# Designing a minibinder against LptC

Our target is LptC, the periplasmic protein of the LPS export ABC transporter, from Ignavibacteriota.

Target sequence: MTKKSIALFLPLLIFIACASKDEKLLNYKTYVQKISNTVKYEDGFNTIKVIKEKRSIFRSYFLEDELVFINEDLSIGNWGTSANSYFYKNNELIYYTENGIYRIIDSTNKINKFQIRGSIYFDGNEILEAERTKSYGTIEYTQDDVKGIIEHSILLRELARKNKPRN

Starting binder: GESFAEAFARKRKEVKASGRSQVTDEEVIEIIESNPDIAAKVEKILKAEGMTLEEFARSQRKNYELLFN

This is the structural model for those sequences.
């Protein structure tokens, strides 16, 4: 084995790992599109959950006894609202979106608002791909953001299962 | 005087320099209560919205962390 032969194998291994991650991401994007085209509004059911000042109203969708999709209207009194979506595969969150509007007291001491939009594809607790923007730029998801999103998705999943209608 | 936004931004810089990641709700309450003009405006909002100071402070802390991130 020459040094040239070893150096060639190392770049090839890195390339194969990247292609595998891209394949998983593509599979998840395809799954999300399939679920989006399959669920019908009339087949979902609503749940309301209040935790302190937060109110979640969410609609849950099951296919063959598996939770596949939740859309959520989340509000924090009059100072924040967010329309969120959660896609599940094999009991795990794989895709999350948010579209929120938030109010602040601005630099002139007046009430103003800004918008946050974002999406995350997950592999377990890790990000496969994420995008997040605010009214005038981009922001990133922190590790605390990711942890909170996953924890909330699990709470919604368990409530959806508990409240699932018979038949 | 200093606006709420300026006071929050200054405090956030101090917090991060100290090795913490976020301003606390209590620190926001201190910003509000230490400035009479801010306190007066917030009091009107609390009454109009039916909110406690703690709820308002939490909402502003969270919303400003999103804005400044």
């Amino acid at each position: 084995m020459t040094k040239k032969s070893i150096a060639l194998f190392l770049p090839l291994l890195i390339f194969i790992a990247c292609a595998s991650k891209d394949e998983k991401l593509l599979n998840y994007k395809t799954y999300v599109q399939k679920i989006s085209n399959t669920v019908k509004y009339e087949d979902g059911f609503n749940t309301i959950k209040v935790i302190k000042e937060k109110r979640s109203i969410f609609r849950s969708y099951f296919l063959e006894d598996e939770l596949v999709f939740i859309n959520e209207d989340l509000s924090i009194g009059n100072w924040g609202t967010s329309a969120n979506s959660y896609f599940y595969k094999n009991n795990e969150l794989i895709y999350y979106t948010e579209n929120g509007i938030y109010r602040i007291i601005d630099s002139t001491n007046k009430i103003n608002k800004f918008q946050i939009r974002g999406s995350i594809y997950f592999d377990g607790n890790e990000i496969l791909e994420a995008e997040r923007t605010k009214s005038y730029g981009t922001i990133e998801y922190t590790q605390d953001d990711v942890k909170g999103i996953i924890e909330h998705s699990i709470l919604l999943r368990e409530l959806a299962r508990k409240n699932k209608p018979r038949n | 005087g200093e606006s709420f936004a300026e006071a929050f931004a200054r405090k956030r810089k101090e917090v991060k320099a100290s090795g913490r990641s976020q301003v606390t709700d209590e620190e926001v309450i201190e910003i509000i209560e230490s400035n009479p003009d801010i306190a007066a405006k917030v009091e009107k909002i609390l009454k109009a919205e039916g909110m406690t100071l703690e709820e308002f402070a939490r909402s502003q802390r969270k919303n400003y962390e999103l804005l400044f991130n």

Every structure and binding outcome we discuss is a computed prediction, not a measurement.

## 1. Lys41Leu

We begin in the binder's third helix, where Lys41 touches target Asn109. Built from the starting design, Lys41Leu is predicted to be the stronger binder. Leucine keeps that contact and adds target Ile105, plausibly a better partner for a nonpolar side chain. This becomes our working design.

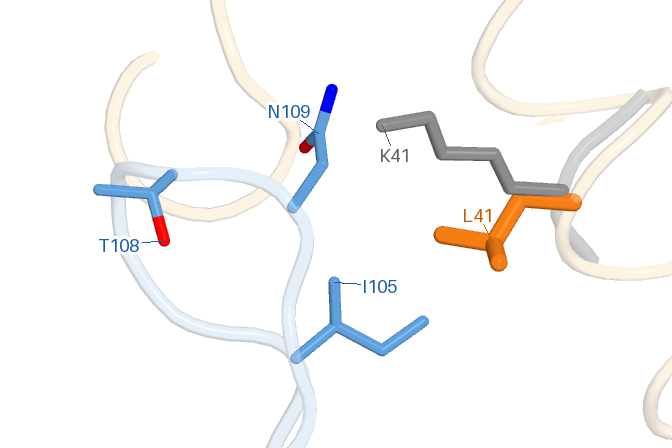
Lys41Leu near target Ile105, Thr108 and Asn109, with the old side chain gray, the new one orange and target residues blue. Here and below, any dashes link polar atoms that lie close in one sampled model; a bond that most other predictions lack is treated as absent in the text.

## 2. Gln60Met/Lys62Ser

In helix 4, Gln60 touches target Trp79 and Ile104 and hydrogen-bonds to the target backbone, while Lys62 sits near target Lys54. The predicted effect on binding is positive, and we keep both mutations. Methionine retains the nonpolar contacts without the hydrogen bonds, and serine makes no lasting contact. Relieving the lysine–lysine repulsion may help, but we cannot separate the contributions.

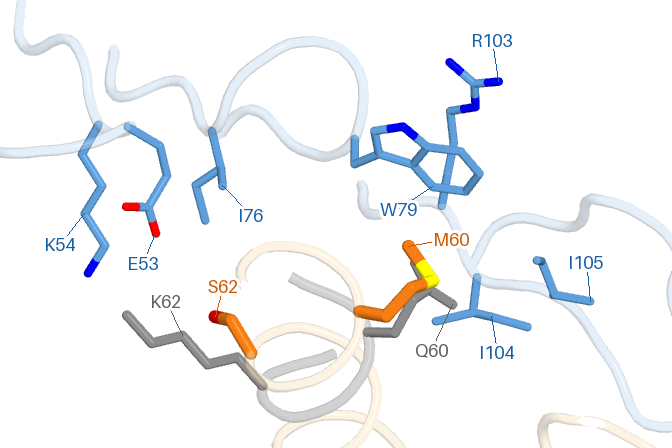
Gln60Met/Lys62Ser with target Lys54, Trp79, Ile104 and their neighbors.

## 3. Glu49Asp/Glu55Ile/Arg58Phe/Leu67Tyr

Binder Glu49 and Arg58 form salt bridges with target Arg103 and Glu53, respectively. Binder Glu55 has no stable partner, and Leu67 meets target Ile104, Phe114 and Lys134. The computed verdict is an improved binder, so all four stay.

Asp49 hydrogen-bonds to target Trp79, Ile55 touches target Glu53, and Tyr67 preserves leucine's contacts. Phe58 spreads across target Glu53, Lys54 and Ile76. Broader packing may outweigh the lost salt bridges.

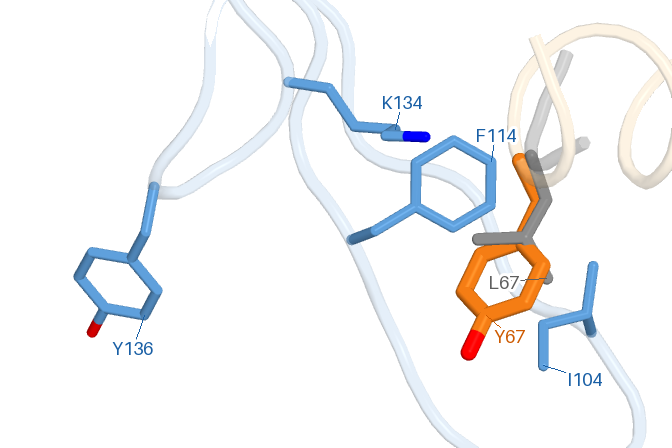
Leu67Tyr beside target Ile104, Phe114, Lys134 and Tyr136.

## 4. Phe68Pro

Phe68, at the end of helix 4, only grazes target Lys134. Here predicted binding is far weaker than the working design's. Proline also grazes that lysine, but binder Asn69 loses its backbone hydrogen bond to it. Proline may distort the helix end.

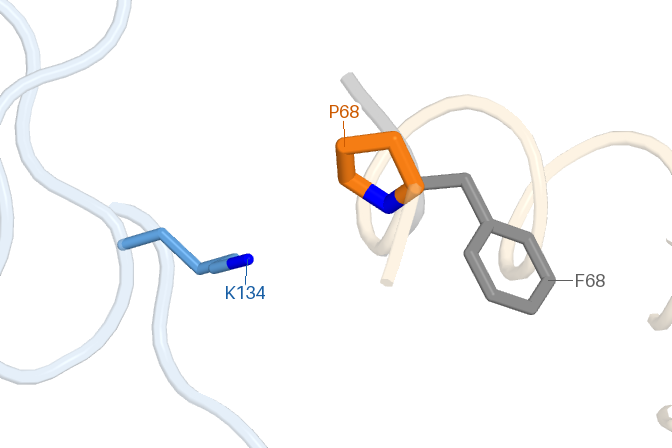
Phe68Pro beside target Lys134.

## 5. Ser3Tyr/Ile45Leu/Tyr64Leu/Asn69Tyr

Binder Ser3 touches target Ser107, and Ile45 meets target Trp79 and Ile105. Binder Tyr64 lies against target Ile104 and hydrogen-bonds to the Ile105 backbone, while terminal Asn69 bonds to target Lys134. Made from the working design, this variant is predicted to bind far more weakly.

Tyr3 gains neighbors, Leu45 keeps its partners, and Tyr69 shifts to target Ile139, Glu140 and Thr142. The original hydrogen bonds at binder positions 64 and 69 disappear, a possible cost, though no mutation is isolated.

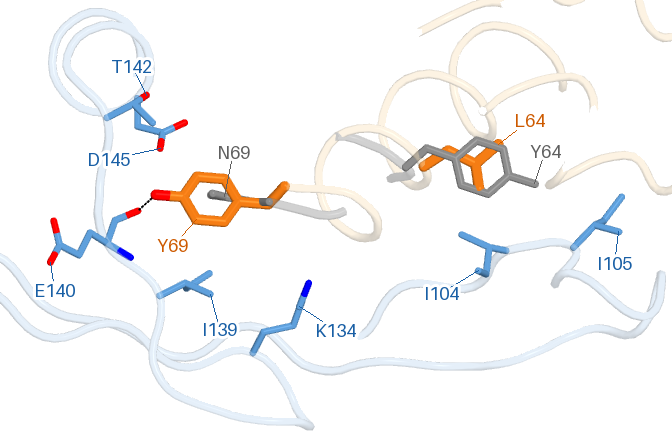
Asn69Tyr and Tyr64Leu with target Ile104, Ile105, Lys134, Ile139, Glu140 and Thr142.

## 6. Phe68Leu

We return to binder Phe68 and its glancing contact with target Lys134. The modelled effect is strongly negative. Leucine makes the same faint contact, and elsewhere binder Met60 loses target Ile105. Since leucine suits helices, proline's geometry cannot be the whole story at this position. Phenylalanine may support the binder's own structure, but the contacts leave this unexplained.

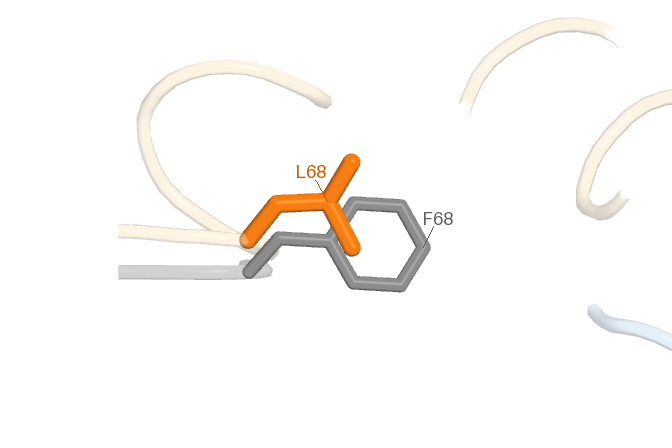
Phe68Leu, with no target residue close enough to draw.

## 7. Ser3Glu/Ile55Pro/Phe58Trp/Leu66Ala

Binder Ser3 touches target Ser107, Ile55 and Phe58 share target Glu53, and Leu66 rests against target Tyr102 and Phe114. The prediction is a severely impaired binder.

Glu3 moves to target Asn109, Pro55 keeps Glu53, and Trp58 loses it. Ala66 gains a backbone hydrogen bond to target Lys134 but no longer reaches Tyr102. Reduced packing and a proline within helix 4 are both possible causes.

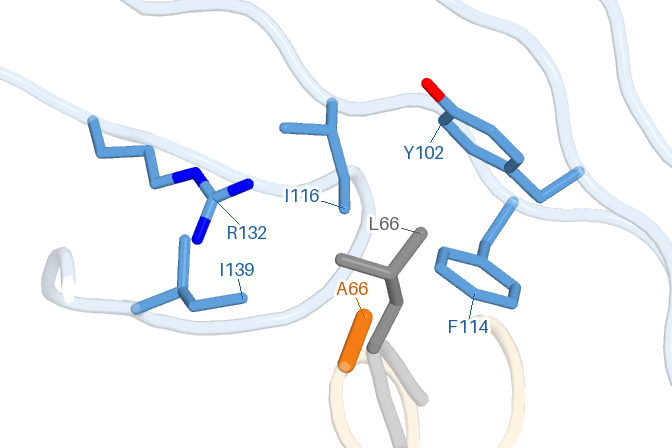
Leu66Ala with target Tyr102, Phe114 and their neighbors.

## 8. Ala5Phe/Met51Asn/Ser62Pro/Asn63His

Binder Ala5 touches target Asp106, Met51 meets target Trp79, and Ser62 brushes target Ile76. Binder Asn63 contacts target Tyr102 and hydrogen-bonds to the backbone of Trp79 and Arg103. This variant's computed binding falls below the working design's.

Phe5 adds contacts and His63 keeps the hydrogen bonds, but Asn51 hardly reaches target Trp79 and Pro62 has no settled partner. A mid-helix proline could be costly, although the group hides individual effects.

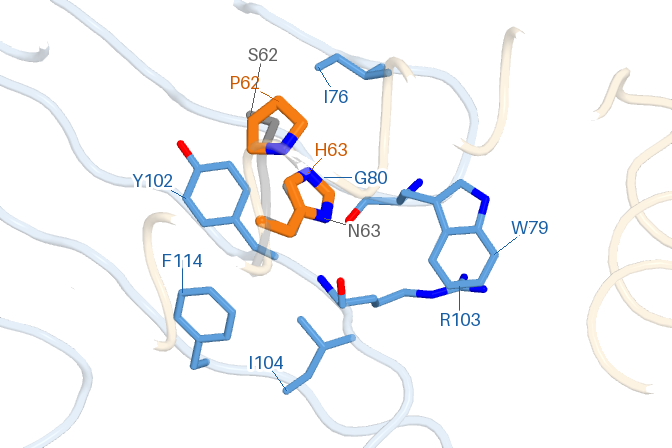
Asn63His and Ser62Pro near target Ile76, Trp79, Tyr102 and Arg103.

## 9. Ser3Leu

Now we change only Ser3, which sits just before helix 1 against target Ser107. The variant comes out as a much weaker binder in the prediction. Leucine meets target Asn109 instead, and binder Ala5 loses target Asp106. Small, polar serine may fit this loop better, or cap its own helix, consistent with the tyrosine and glutamate variants.

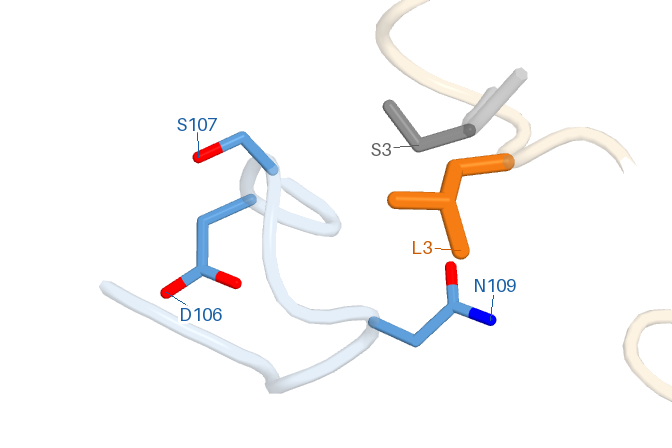
Ser3Leu near target Asp106, Ser107 and Asn109.

## 10. Leu66Val/Tyr67Phe

These helix 4 neighbors share target Phe114, with Leu66 also touching target Tyr102, and Tyr67 target Ile104 and Lys134. The expected effect on binding is negative. Phe67 keeps tyrosine's contacts, Val66 trades Tyr102 for target Ile116, and binder Asn69 loses its bond to Lys134. Valine, like alanine, may be too short, though neither is tested alone.

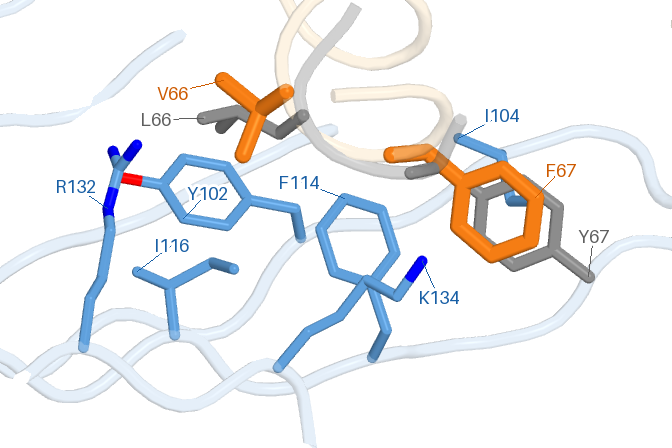
Leu66Val/Tyr67Phe with target Tyr102, Ile104, Phe114, Ile116 and Lys134.

## 11. Met51Leu/Ile55Asp/Ser62Tyr

Met51, in the loop before helix 4, touches target Trp79. Binder Ile55 meets target Glu53, and Ser62 skims target Ile76. The modelled verdict is an improved binder, and all three mutations enter the working design.

Tyr62 now rests against Ile76, while binder Phe58 leaves that residue for target Lys52, which also gains a salt bridge with binder Asp25. These gains may outweigh Leu51's fainter contact and Asp55's like charge beside Glu53.

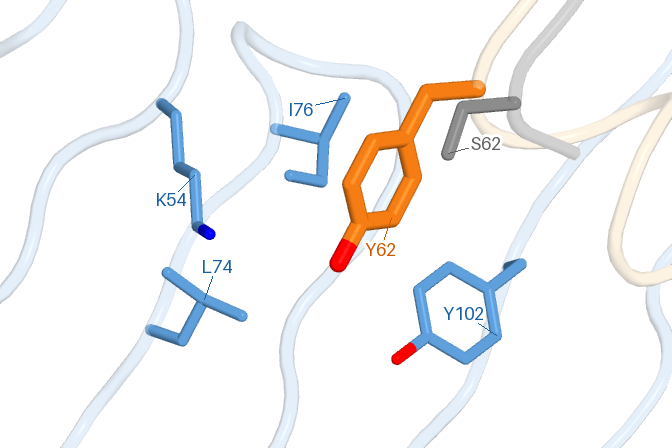
Ser62Tyr with target Lys54, Leu74, Ile76 and Tyr102.

## 12. Met60Arg

Binder Met60 lies against target Trp79. With arginine here, predicted binding is much weaker than the working design's. The side chain leaves Trp79 for target Ile104 and Ile105, probably an unfavorable setting for a charge.

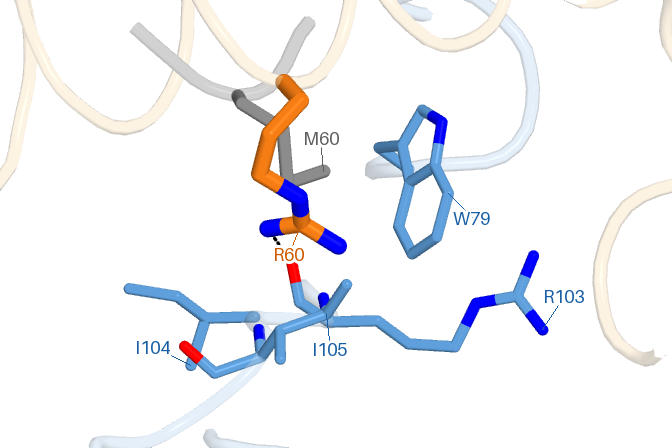
Met60Arg among target Trp79, Arg103, Ile104 and Ile105.

## 13. Met60Tyr

Again we replace the methionine touching target Trp79, and the result is predicted to be a far weaker binder. Tyrosine also moves to target Ile104 and Ile105, even hydrogen-bonding to the latter's backbone, while binder Tyr64 loses Ile104. Charge alone therefore seems insufficient to explain this position: both replacements are bulkier and give up Trp79.

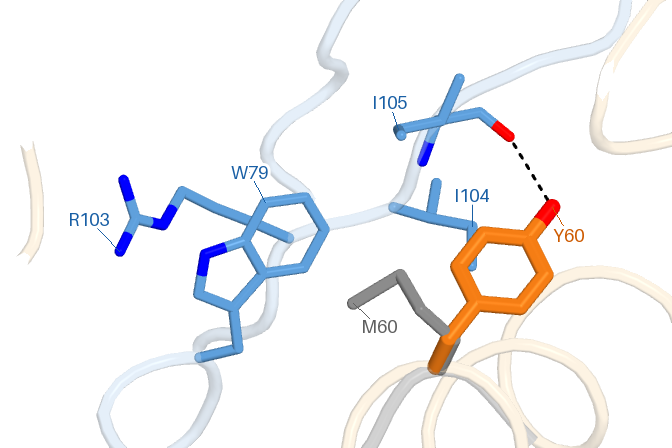
Met60Tyr among target Trp79, Arg103, Ile104 and Ile105.

## 14. Ala5Val/Glu6Thr/Met60Tyr/Asn63Glu

In helix 1, Ala5 touches target Asp106 and Glu6 brushes target Ser107. Binder Met60 meets target Trp79, and Asn63 bonds to the backbone of Trp79 and Arg103. The computed effect is sharply negative.

Val5 adds Ser107, Thr6 loses it, Tyr60 again leaves Trp79, and Glu63 loses the Trp79 hydrogen bond. Met60Tyr alone already brings a large predicted loss, so the others are hard to judge.

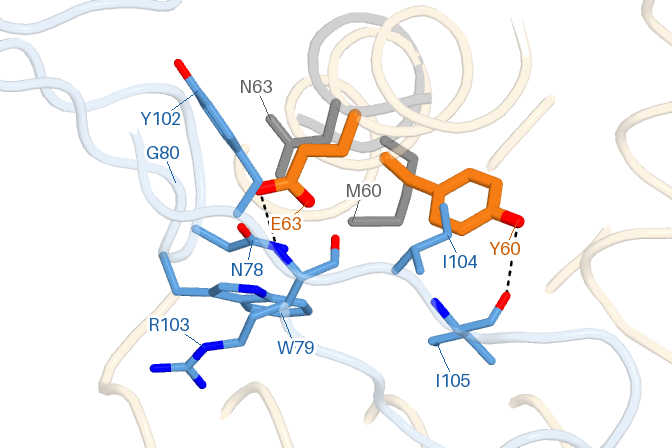
Asn63Glu and Met60Tyr near target Trp79, Tyr102, Arg103, Ile104 and Ile105.

## 15. Ser3Leu/Leu41Phe

Binder Ser3 touches target Ser107, and Leu41 touches target Asn109. The prediction is an impaired binder. Leu3 shifts to target Thr108 and Asn109, while Phe41 reaches target Ile105 as well as Asn109. The drop is milder than for Ser3Leu alone, but the working design has changed since, so we cannot credit phenylalanine.

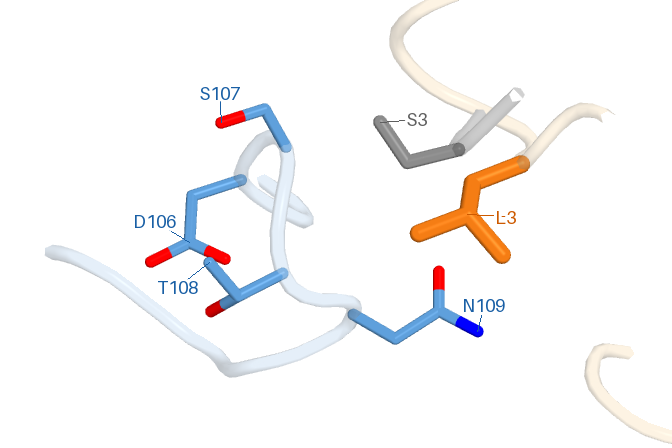
Ser3Leu with target Asp106, Ser107, Thr108 and Asn109.

## 16. Phe4Leu/Ser21Gly/Met60His/Asn63Pro

Binder Phe4 grazes target Ile105 and Asn109, and Ser21 hydrogen-bonds to target Asp144. Binder Met60 and Asn63 both engage target Trp79. Predicted binding is far below the working design's. The variant has no reliable placement on the target, so we cannot read new contacts. Proline could disrupt helix 4 and cannot donate asparagine's hydrogen bonds, but any of the mutations may contribute.

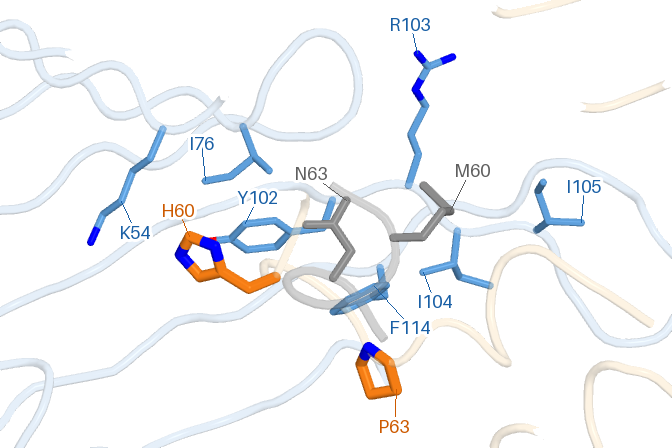
Asn63Pro and Met60His, laid onto the earlier design's pose, near target Tyr102, Arg103, Ile104 and Ile105.

## What this target wants

The best design comes from trial 11 and combines Lys41Leu/Glu49Asp/Met51Leu/Glu55Asp/Arg58Phe/Gln60Met/Lys62Tyr/Leu67Tyr. It is predicted to bind far better than the start, with a confidently modelled interface.

Final binder: GESFAEAFARKRKEVKASGRSQVTDEEVIEIIESNPDIAALVEKILKADGLTLEDFAFSMRYNYELYFN

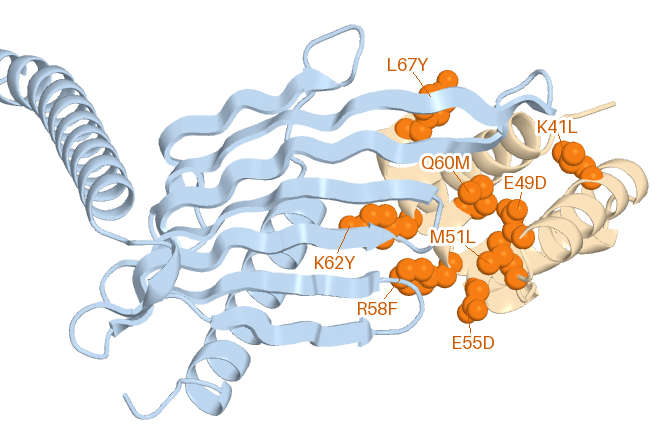
The final complex, with the target pale blue, the binder pale orange and side chains that differ from the start as orange spheres.

Helix 4 carries most of the interface. The predictions favor flexible, nonpolar Met60 against target Trp79, and Leu66 against target Tyr102 and Phe114. They favor binder aromatics at 58, 62 and 67, facing target Lys52 to Lys54, Ile76 and Phe114 respectively, although these arrive in groups. Binder Asn63 and Tyr64 supply hydrogen bonds to the target backbone, and their replacements appear only in variants predicted to be weaker.

Elsewhere on the binder, the predictions favor leucine over lysine at 41, small Ser3, and Phe68 despite its minimal target contact. They argue against arginine or tyrosine at 60 and, less conclusively, against shortening residue 66 or putting proline in helix 4.